Scientist: This site on D-aminoacyl-tRNA deacylase from Xanthomonas oryzae pv. oryzae mixes greasy side chains with polar groups and a strand's backbone. How can a 73-residue minibinder cover it while compensating for the hydrogen bonds lost to water?

The target sequence is MLALIQRVTRASVTVDDRIVGQIGPGLLALIGVEPGDRDAQTRRLAERLLSYRVFSDDAGKMNRSLTDTNGGLLLVSQFTLAADTSSGNRPGFSTAAPPEEAERAFNQLVDICREKHRGGVETGRFGAHMVVDLVNDGPVTFLLRP

The starting binder is SKTEKAVKQIKEKHNPEEAALVIDLYLVGYLLAGGNPELVDYDVEKDVIYLPGVIIELDPKNKIVRMDLRQYQ

The two are predicted to dock like this:
């Protein structure tokens, strides 16, 4: 399971011209589910997302996490993030999980994040055509793995 | 690669701070995730990055980004 995280002052997800999830200051996380992702990988990634130190303290150092700031977490499924596109032509050999497996793992990640995080946890809509709008607070970009 | 061409065009269009924002956020993240560098395209006039399953519209001066995400099914 992969997470590409971006620090934002705000972000939203729109489906069918309706906002389905939005946050203020926090993290936008694009989530790619890999084949064989299990409860352990999903739980570890949730813990990393919430504890990763990317927010500035009073001295301007990145010493604070989502947990420390009660920042918003916007979780958006992105199938192609985990896809093996290096070959360019082999969808049957993709590193991305099948859609049904991916949806279950993504929903599990969301459930764990909502269980553990006191700040807002928002999502897009899995399987939908989504438009994500954000204001970058950085640049602060990291690829997280469990 | 097409990624190297896109990076060059972004640097030509934007000042160094704006270019770093665009490149570091989307192209570096894509490549670190194992993305194919030949599947990147950049429309200089529209300031749009094309990746597999993602269209990224940029306004670097205002730090505004819009991503059009298409689900593979």
């Amino acid at each position: 399971m992969l997470a590409l995280i971006q620090r934002v002052t705000r972000a939203s997800v729109t489906v069918d011209d309706r906002i389905v999830g939005q946050i203020g200051p926090g993290l936008l996380a694009l989530i790619g589910v890999e084949p064989g992702d299990r409860d352990a990988q999903t739980r570890r990634l949730a813990e990393r997302l919430l504890s990763y130190r990317v927010f500035s303290d009073d001295a301007g150092k990145m010493n604070r996490s989502l947990t420390d700031t009660n920042g918003g977490l916007l979780l958006v499924s992105q199938f192609t993030l985990a896809a093996d596109t290096s070959s360019g032509n082999r969808p049957g050999f993709s590193t991305a999980a099948p859609p049904e497996e991916a949806e279950r793992a993504f929903n599990q990640l969301v459930d764990i994040c909502r269980e553990k995080h006191r700040g807002g946890v928002e999502t897009g809509r899995f399987g939908a055509h989504m438009v994500v709008d954000l204001v970058n607070d950085g640049p602060v970009t990291f690829l997280l793995r469990p | 690669s097409k990624t190297e061409k896109a990076v060059k065009q972004i640097k030509e269009k934007h000042n160094p701070e704006e270019a770093a924002l665009v490149i570091d956020l989307y192209l570096v993240g894509y490549l670190l995730a194992g993305g194919n560098p030949e599947l990147v395209d950049y429309d200089v006039e529209k300031d749009v990055i094309y990746l597999p399953g993602v269209i990224i519209e940029l306004d670097p001066k205002n730090k505004i980004v819009r991503m059009d995400l298409r689900q593979y099914q």

Colleague: Every structure and binding outcome here is computed rather than measured. At the start, the binder's fourth strand pairs with target residues Met130 to Asn136, while its second helix lies against target Gln6, Leu81 and Thr141. Each mutant is built on and compared with the best design so far, the template.

Scientist: Would you expect Leu25Phe in that helix, with Val54Thr in the third strand, to destabilise the complex?

Colleague: Yes, it is likely slightly destabilised, so the template stays. Phe25 reaches target Leu4 and Leu30 but leaves Asn136, and Thr54 remains peripheral. Binder loops lose backbone hydrogen bonds to target Thr80 and Thr85, perhaps the price of accommodating the ring.

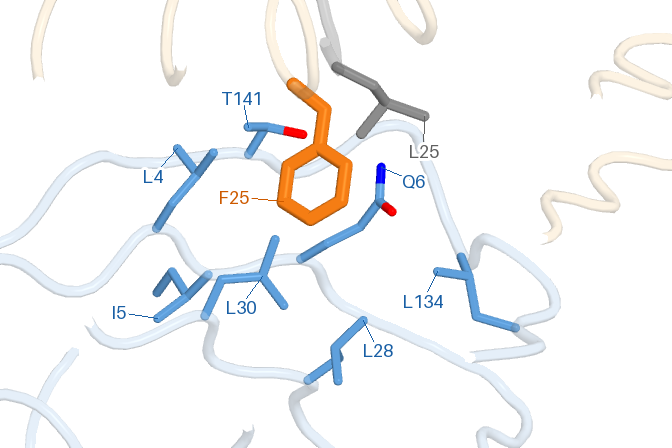
Leu25Phe near target Leu4, Gln6 and Leu30, with the old side chain gray, the new orange and target residues blue. These views use one predicted model apiece and draw its polar contacts as dashes; the text goes by what most predictions agree on, which may be fewer bonds.

Scientist: Is the mutant with Lys63Leu and Arg66Ser, both in the pairing strand, a stronger binder?

Colleague: No, it is predicted to be weaker. Leu63 keeps the backbone bond to target Asn136 but loses its packing there. Ser66 replaces a salt bridge to target Asp133 with a hydrogen bond, plausibly a poorer match for that negative charge.

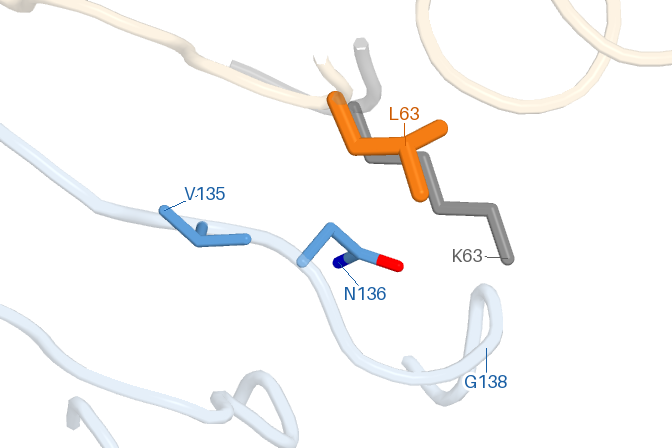
Lys63Leu beside target Val135, Asn136 and Gly138.

Scientist: Estimate whether the helix substitutions Leu21Thr and Leu32Phe improve, impair or maintain binding.

Colleague: They likely impair it slightly. The shorter Thr21 retains target Pro139 but loses Asn136, while Phe32, despite its bulk, still only grazes target Leu143.

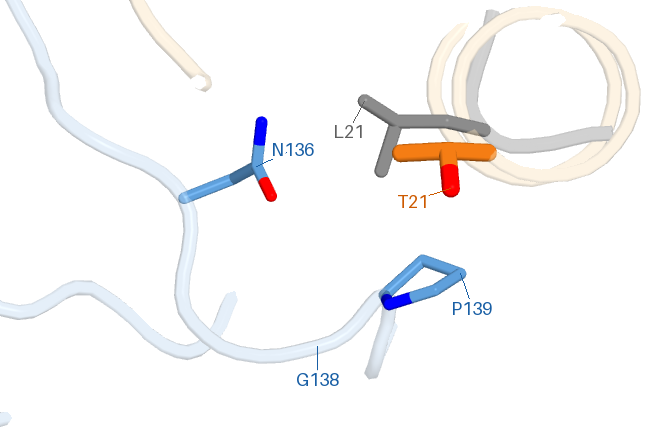
Leu21Thr near target Asn136 and Pro139.

Scientist: Before I order Ile64Ser with Met67Leu in the pairing strand, do they hurt binding?

Colleague: No, they are predicted to be neutral, and aren't kept. Ser64 meets target Val135, and Leu67 adds target Leu134 while preserving strand pairing. Lost backbone bonds to target Thr80 and Thr85 may offset that.

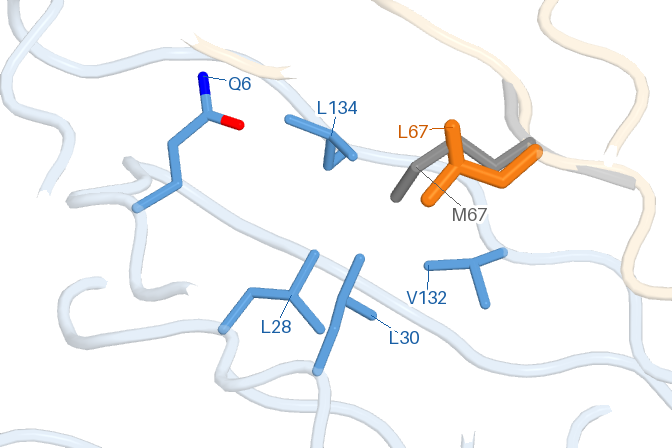
Met67Leu among target Leu30, Val132 and Leu134.

Scientist: Would Leu25Ile alone destabilise the complex?

Colleague: No, it is likely stabilised greatly, and this becomes the template. Ile25 gives up target Asn136 and Thr141 but adds a backbone hydrogen bond to target Gln6. Binder Tyr26 now rests against target Leu4 and Leu30 and hydrogen-bonds to Gln78. Branching nearer the backbone may seat the helix better.

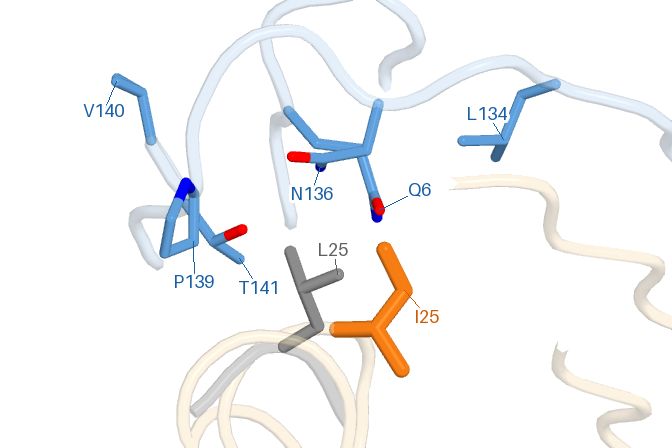
Leu25Ile near target Gln6, Asn136 and Thr141.

Scientist: Does Leu32Trp, with Tyr72Ser in the tail, bind more strongly than this template?

Colleague: No, far more weakly in the prediction. Trp32 gains target Leu2, Leu143 and Arg145, but Ser72 trades aromatic contact with target Phe79 for a bond to Gly127's backbone. Binder Ile25 and Tyr26 also lose newly gained contacts. Either substitution could be responsible.

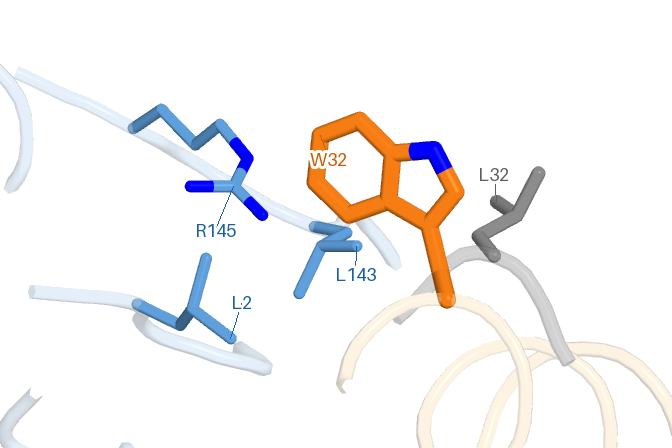
Leu32Trp beside target Leu2, Leu143 and Arg145.

Scientist: What is your estimate for Leu32Ile with Met67Leu?

Colleague: They likely impair binding severely. Local packing actually grows, with Ile32 against target Leu143 and Leu67 against target Val132 and Leu134. But binder Ile25 again loses its bond to target Gln6, and binder Tyr26 leaves target Leu4, suggesting that the helix's seating is easily disturbed.

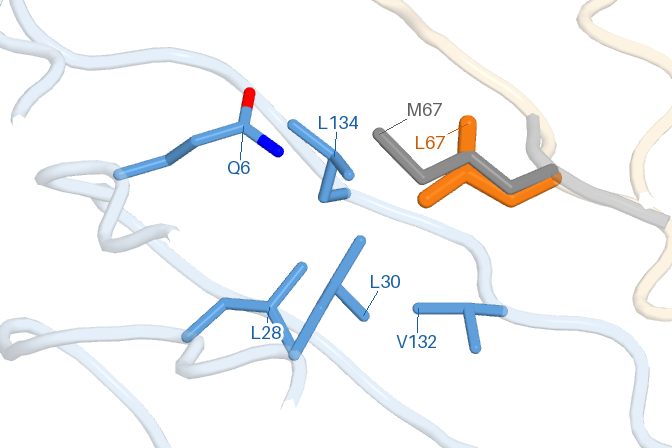
Met67Leu near target Gln6, Val132 and Leu134.

Scientist: Before Leu31Tyr in the helix and Lys63Arg go on the order sheet, do they hurt?

Colleague: No, they are predicted to help, and both enter the template. Leu31 has no lasting contact, whereas Tyr31 covers target Leu4 and Leu143, a hydrophobic surface suited to a ring. Arg63 adds hydrogen bonds to target Asn136. The pose shifts, so binder Asp24 bonds to target Asn136 and Thr141 while binder Ile25 withdraws from target Gln6.

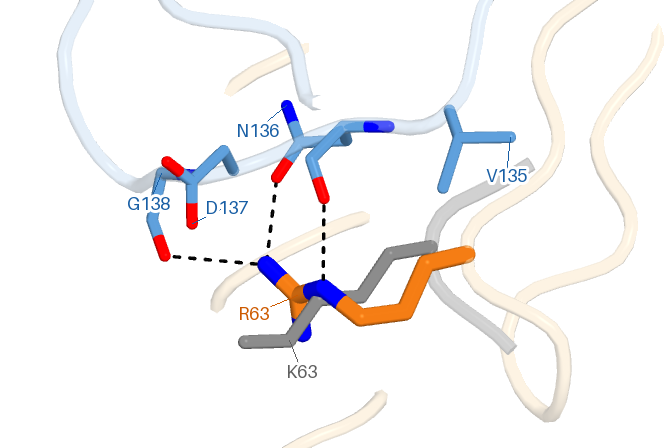
Lys63Arg beside target Asn136 and Gly138.

Scientist: Would Leu69Ser and Arg70Met, where the strand meets the tail, destabilise the complex?

Colleague: No, stability likely stays the same. Ser69 hydrogen-bonds to target Gln78 instead of leaning on it, and remains paired with target Met130. Met70 largely releases target His129, apparently at little net cost.

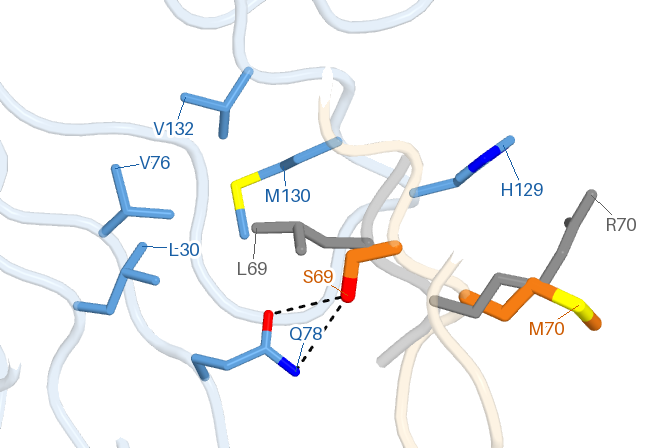
Leu69Ser and Arg70Met near target Gln78, His129 and Met130.

Scientist: Is Val65Asn in the strand, with Gln71Asn in the tail, stronger than the template?

Colleague: No, it is modelled as equivalent. Asn65 preserves valine's backbone bond and contact with target Leu134. Asn71 drops hydrogen bonds to target Ser77 and Gln78 but finds Phe79.

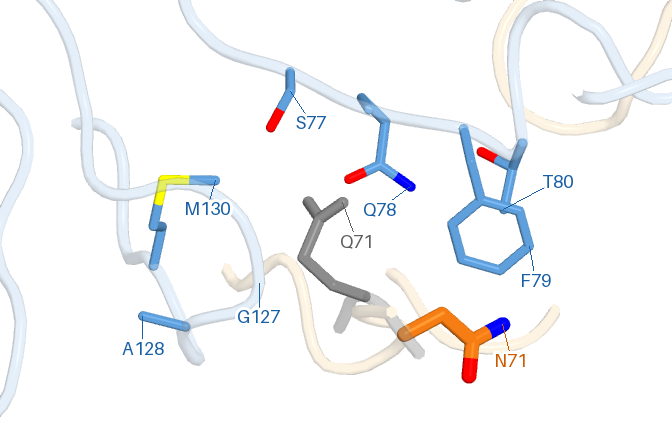
Gln71Asn near target Ser77, Gln78 and Phe79.

Scientist: Does reverting with Ile25Leu, plus Leu51Ala in the second strand, improve, impair or maintain binding?

Colleague: It likely maintains it, and the template stands. Position 51 makes no persistent contact, and either residue at 25 only brushes target Gln6 and Asn136. Isoleucine's earlier advantage may belong to the earlier pose.

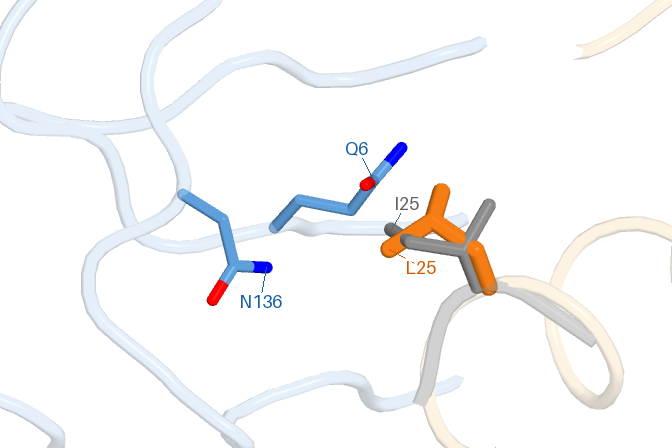
Ile25Leu near target Gln6 and Asn136.

Scientist: If I order the reversion Arg63Lys, does binding suffer?

Colleague: No, it is expected to be neutral. Lysine loses arginine's extra hydrogen bonds but keeps the backbone pairing with target Asn136. That points to Tyr31 as the main source of their joint gain, though Arg63 stays.

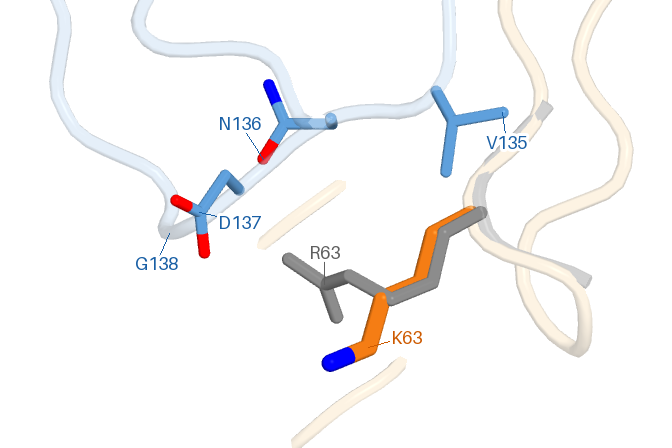
Arg63Lys beside target Asn136 and Gly138.

Scientist: Would you expect Asp68Met in the strand, with Tyr72Ile, to destabilise the complex?

Colleague: No, stability is likely unchanged. Met68 exchanges a hydrogen bond to target His129 for contact with Val131. Ile72 keeps target Phe79 and adds Phe93, so an aliphatic side chain seems adequate there.

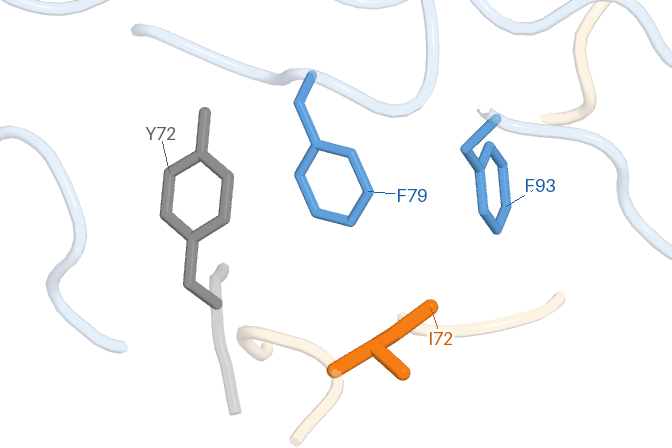
Tyr72Ile near target Phe79 and Phe93, with the old binder overlaid on the new pose.

Scientist: Is Leu51Ala, with Gly53Tyr in the adjoining loop, a stronger binder?

Colleague: Yes, slightly stronger by prediction, making it the template. Ala51 stays out of contact, while Tyr53 reaches target Phe79, Thr80 and Phe93, where glycine offers nothing. Aromatic packing is the plausible cause, although Gly53Tyr is not assessed alone.

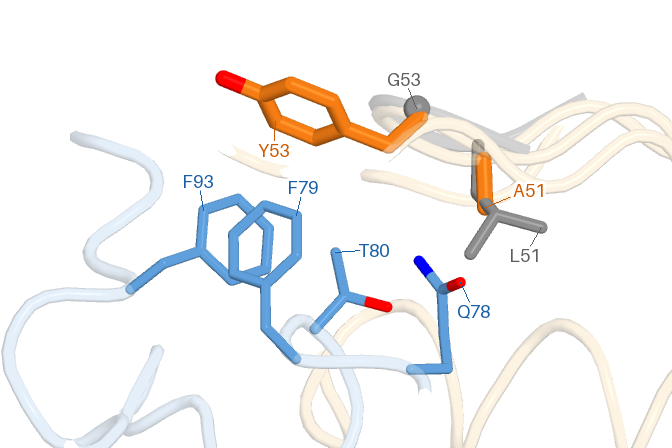
Gly53Tyr and Leu51Ala with target Phe79, Thr80 and Phe93.

Scientist: How do you estimate Gln71Leu affects binding?

Colleague: It likely maintains it. Leucine cannot make glutamine's side-chain hydrogen bonds to target Ser77 and Gln78, but settles against Ala128 and His129, which may compensate.

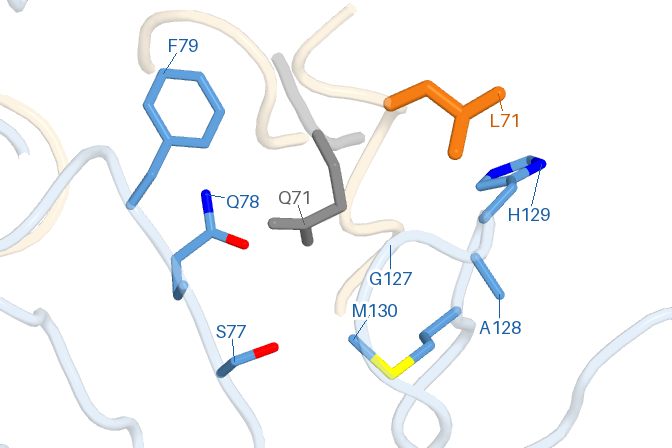
Gln71Leu among target Ser77, Gln78, Ala128 and His129.

Scientist: Before I order Asn36Thr, in the loop after the helix, does it hurt?

Colleague: No, it is computed to be essentially neutral. Threonine keeps the contact with target Thr85 and adds a hydrogen bond, which may merely replace one to water.

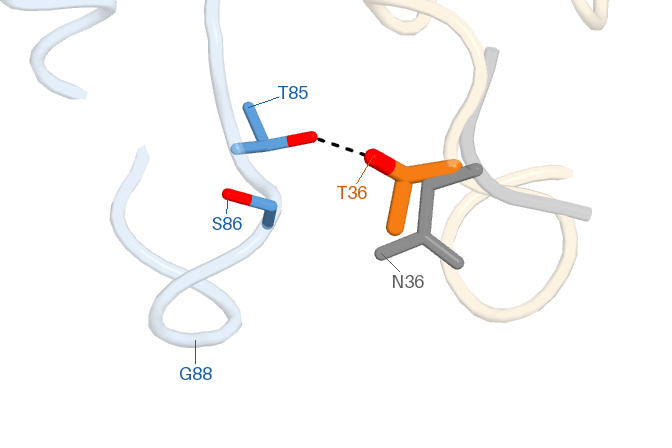
Asn36Thr beside target Thr85, Ser86 and Gly88.

Scientist: Would nearby Gly34Ser destabilise the complex?

Colleague: No, stability likely holds level. Glycine's backbone bond to target Thr85 gives way to serine's bonds to the backbone of target Thr80, Leu81 and Ala83. The contacts don't explain why this brings no gain.

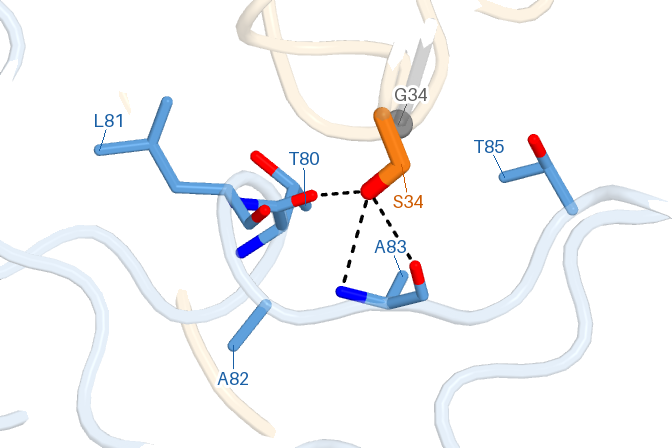
Gly34Ser near target Thr80, Leu81, Ala83 and Thr85.

Scientist: Is the Arg70Tyr mutant stronger than the template?

Colleague: No, it is predicted to be equivalent. Both residues lie against target His129 and bond to target Gln78 through their backbone, so the charge appears dispensable.

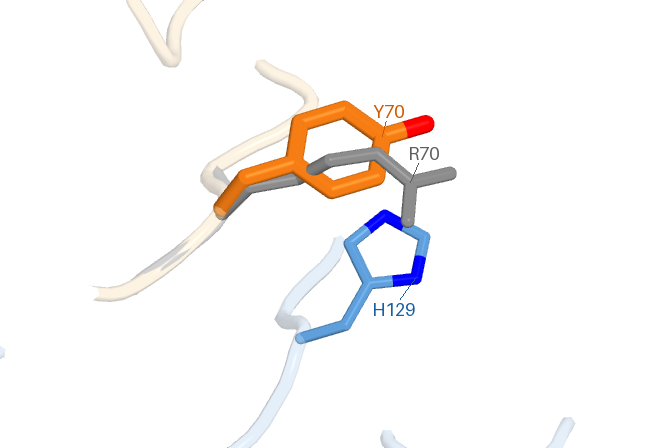
Arg70Tyr beside target His129.

Scientist: Do Arg66Leu and Gln71Trp improve, impair or maintain binding?

Colleague: They likely maintain it. Leu66 still touches target Asp133, and in this template Arg66 has no salt bridge to lose. Trp71 swaps hydrogen bonds for contact with target Phe79, Pro99 and Phe126.

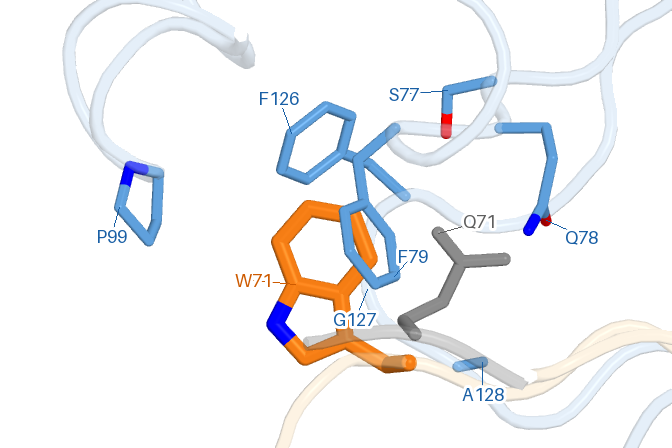
Gln71Trp among target Phe79, Pro99 and Phe126.

Scientist: Which design comes out best?

Colleague: The one carrying Leu25Ile, Leu31Tyr, Leu51Ala, Gly53Tyr and Lys63Arg. It is predicted to bind far better than the start, with a confidently modelled interface.

Its sequence is SKTEKAVKQIKEKHNPEEAALVIDIYLVGYYLAGGNPELVDYDVEKDVIYAPYVIIELDPKNRIVRMDLRQYQ

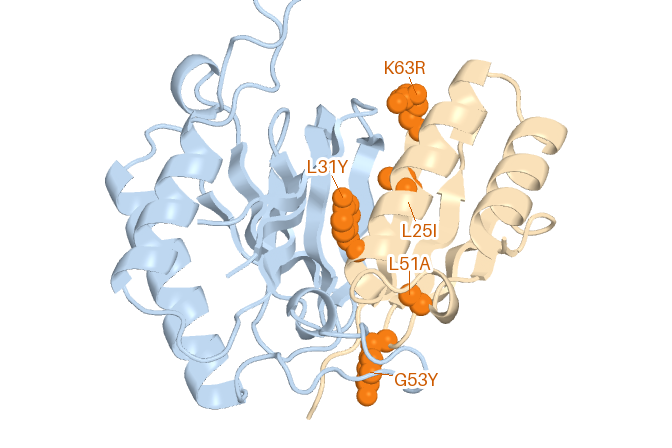
The final complex, target pale blue and binder pale orange, with side chains that differ from the start as orange spheres.

Scientist: So what does this target want from a binder?

Colleague: The predictions favor a strand whose positions 63, 65, 67 and 69 pair with target Asn136, Leu134, Val132 and Met130. These are backbone bonds, and they survive varied side chains.

They also favor hydrophobic cover on two patches. Binder Val28, Tyr31 and Leu32 gather around target Leu4, with Tyr31 extending to target Leu143. Binder Tyr53 meets target Phe79 and Phe93, joined on Phe79 by a hydrophobic residue at binder position 72. Both added tyrosines occupy positions that previously lack steady contact. Isoleucine at 25 matters greatly in the early pose, and seemingly less afterwards.

The predictions discourage replacing binder Leu32, since every such mutant fares worse, though each carries a second substitution. They also caution against gaining local contacts while unseating the helix. Extra hydrogen bonds in the loop after the helix, or reshuffled tail contacts, bring no expected gain.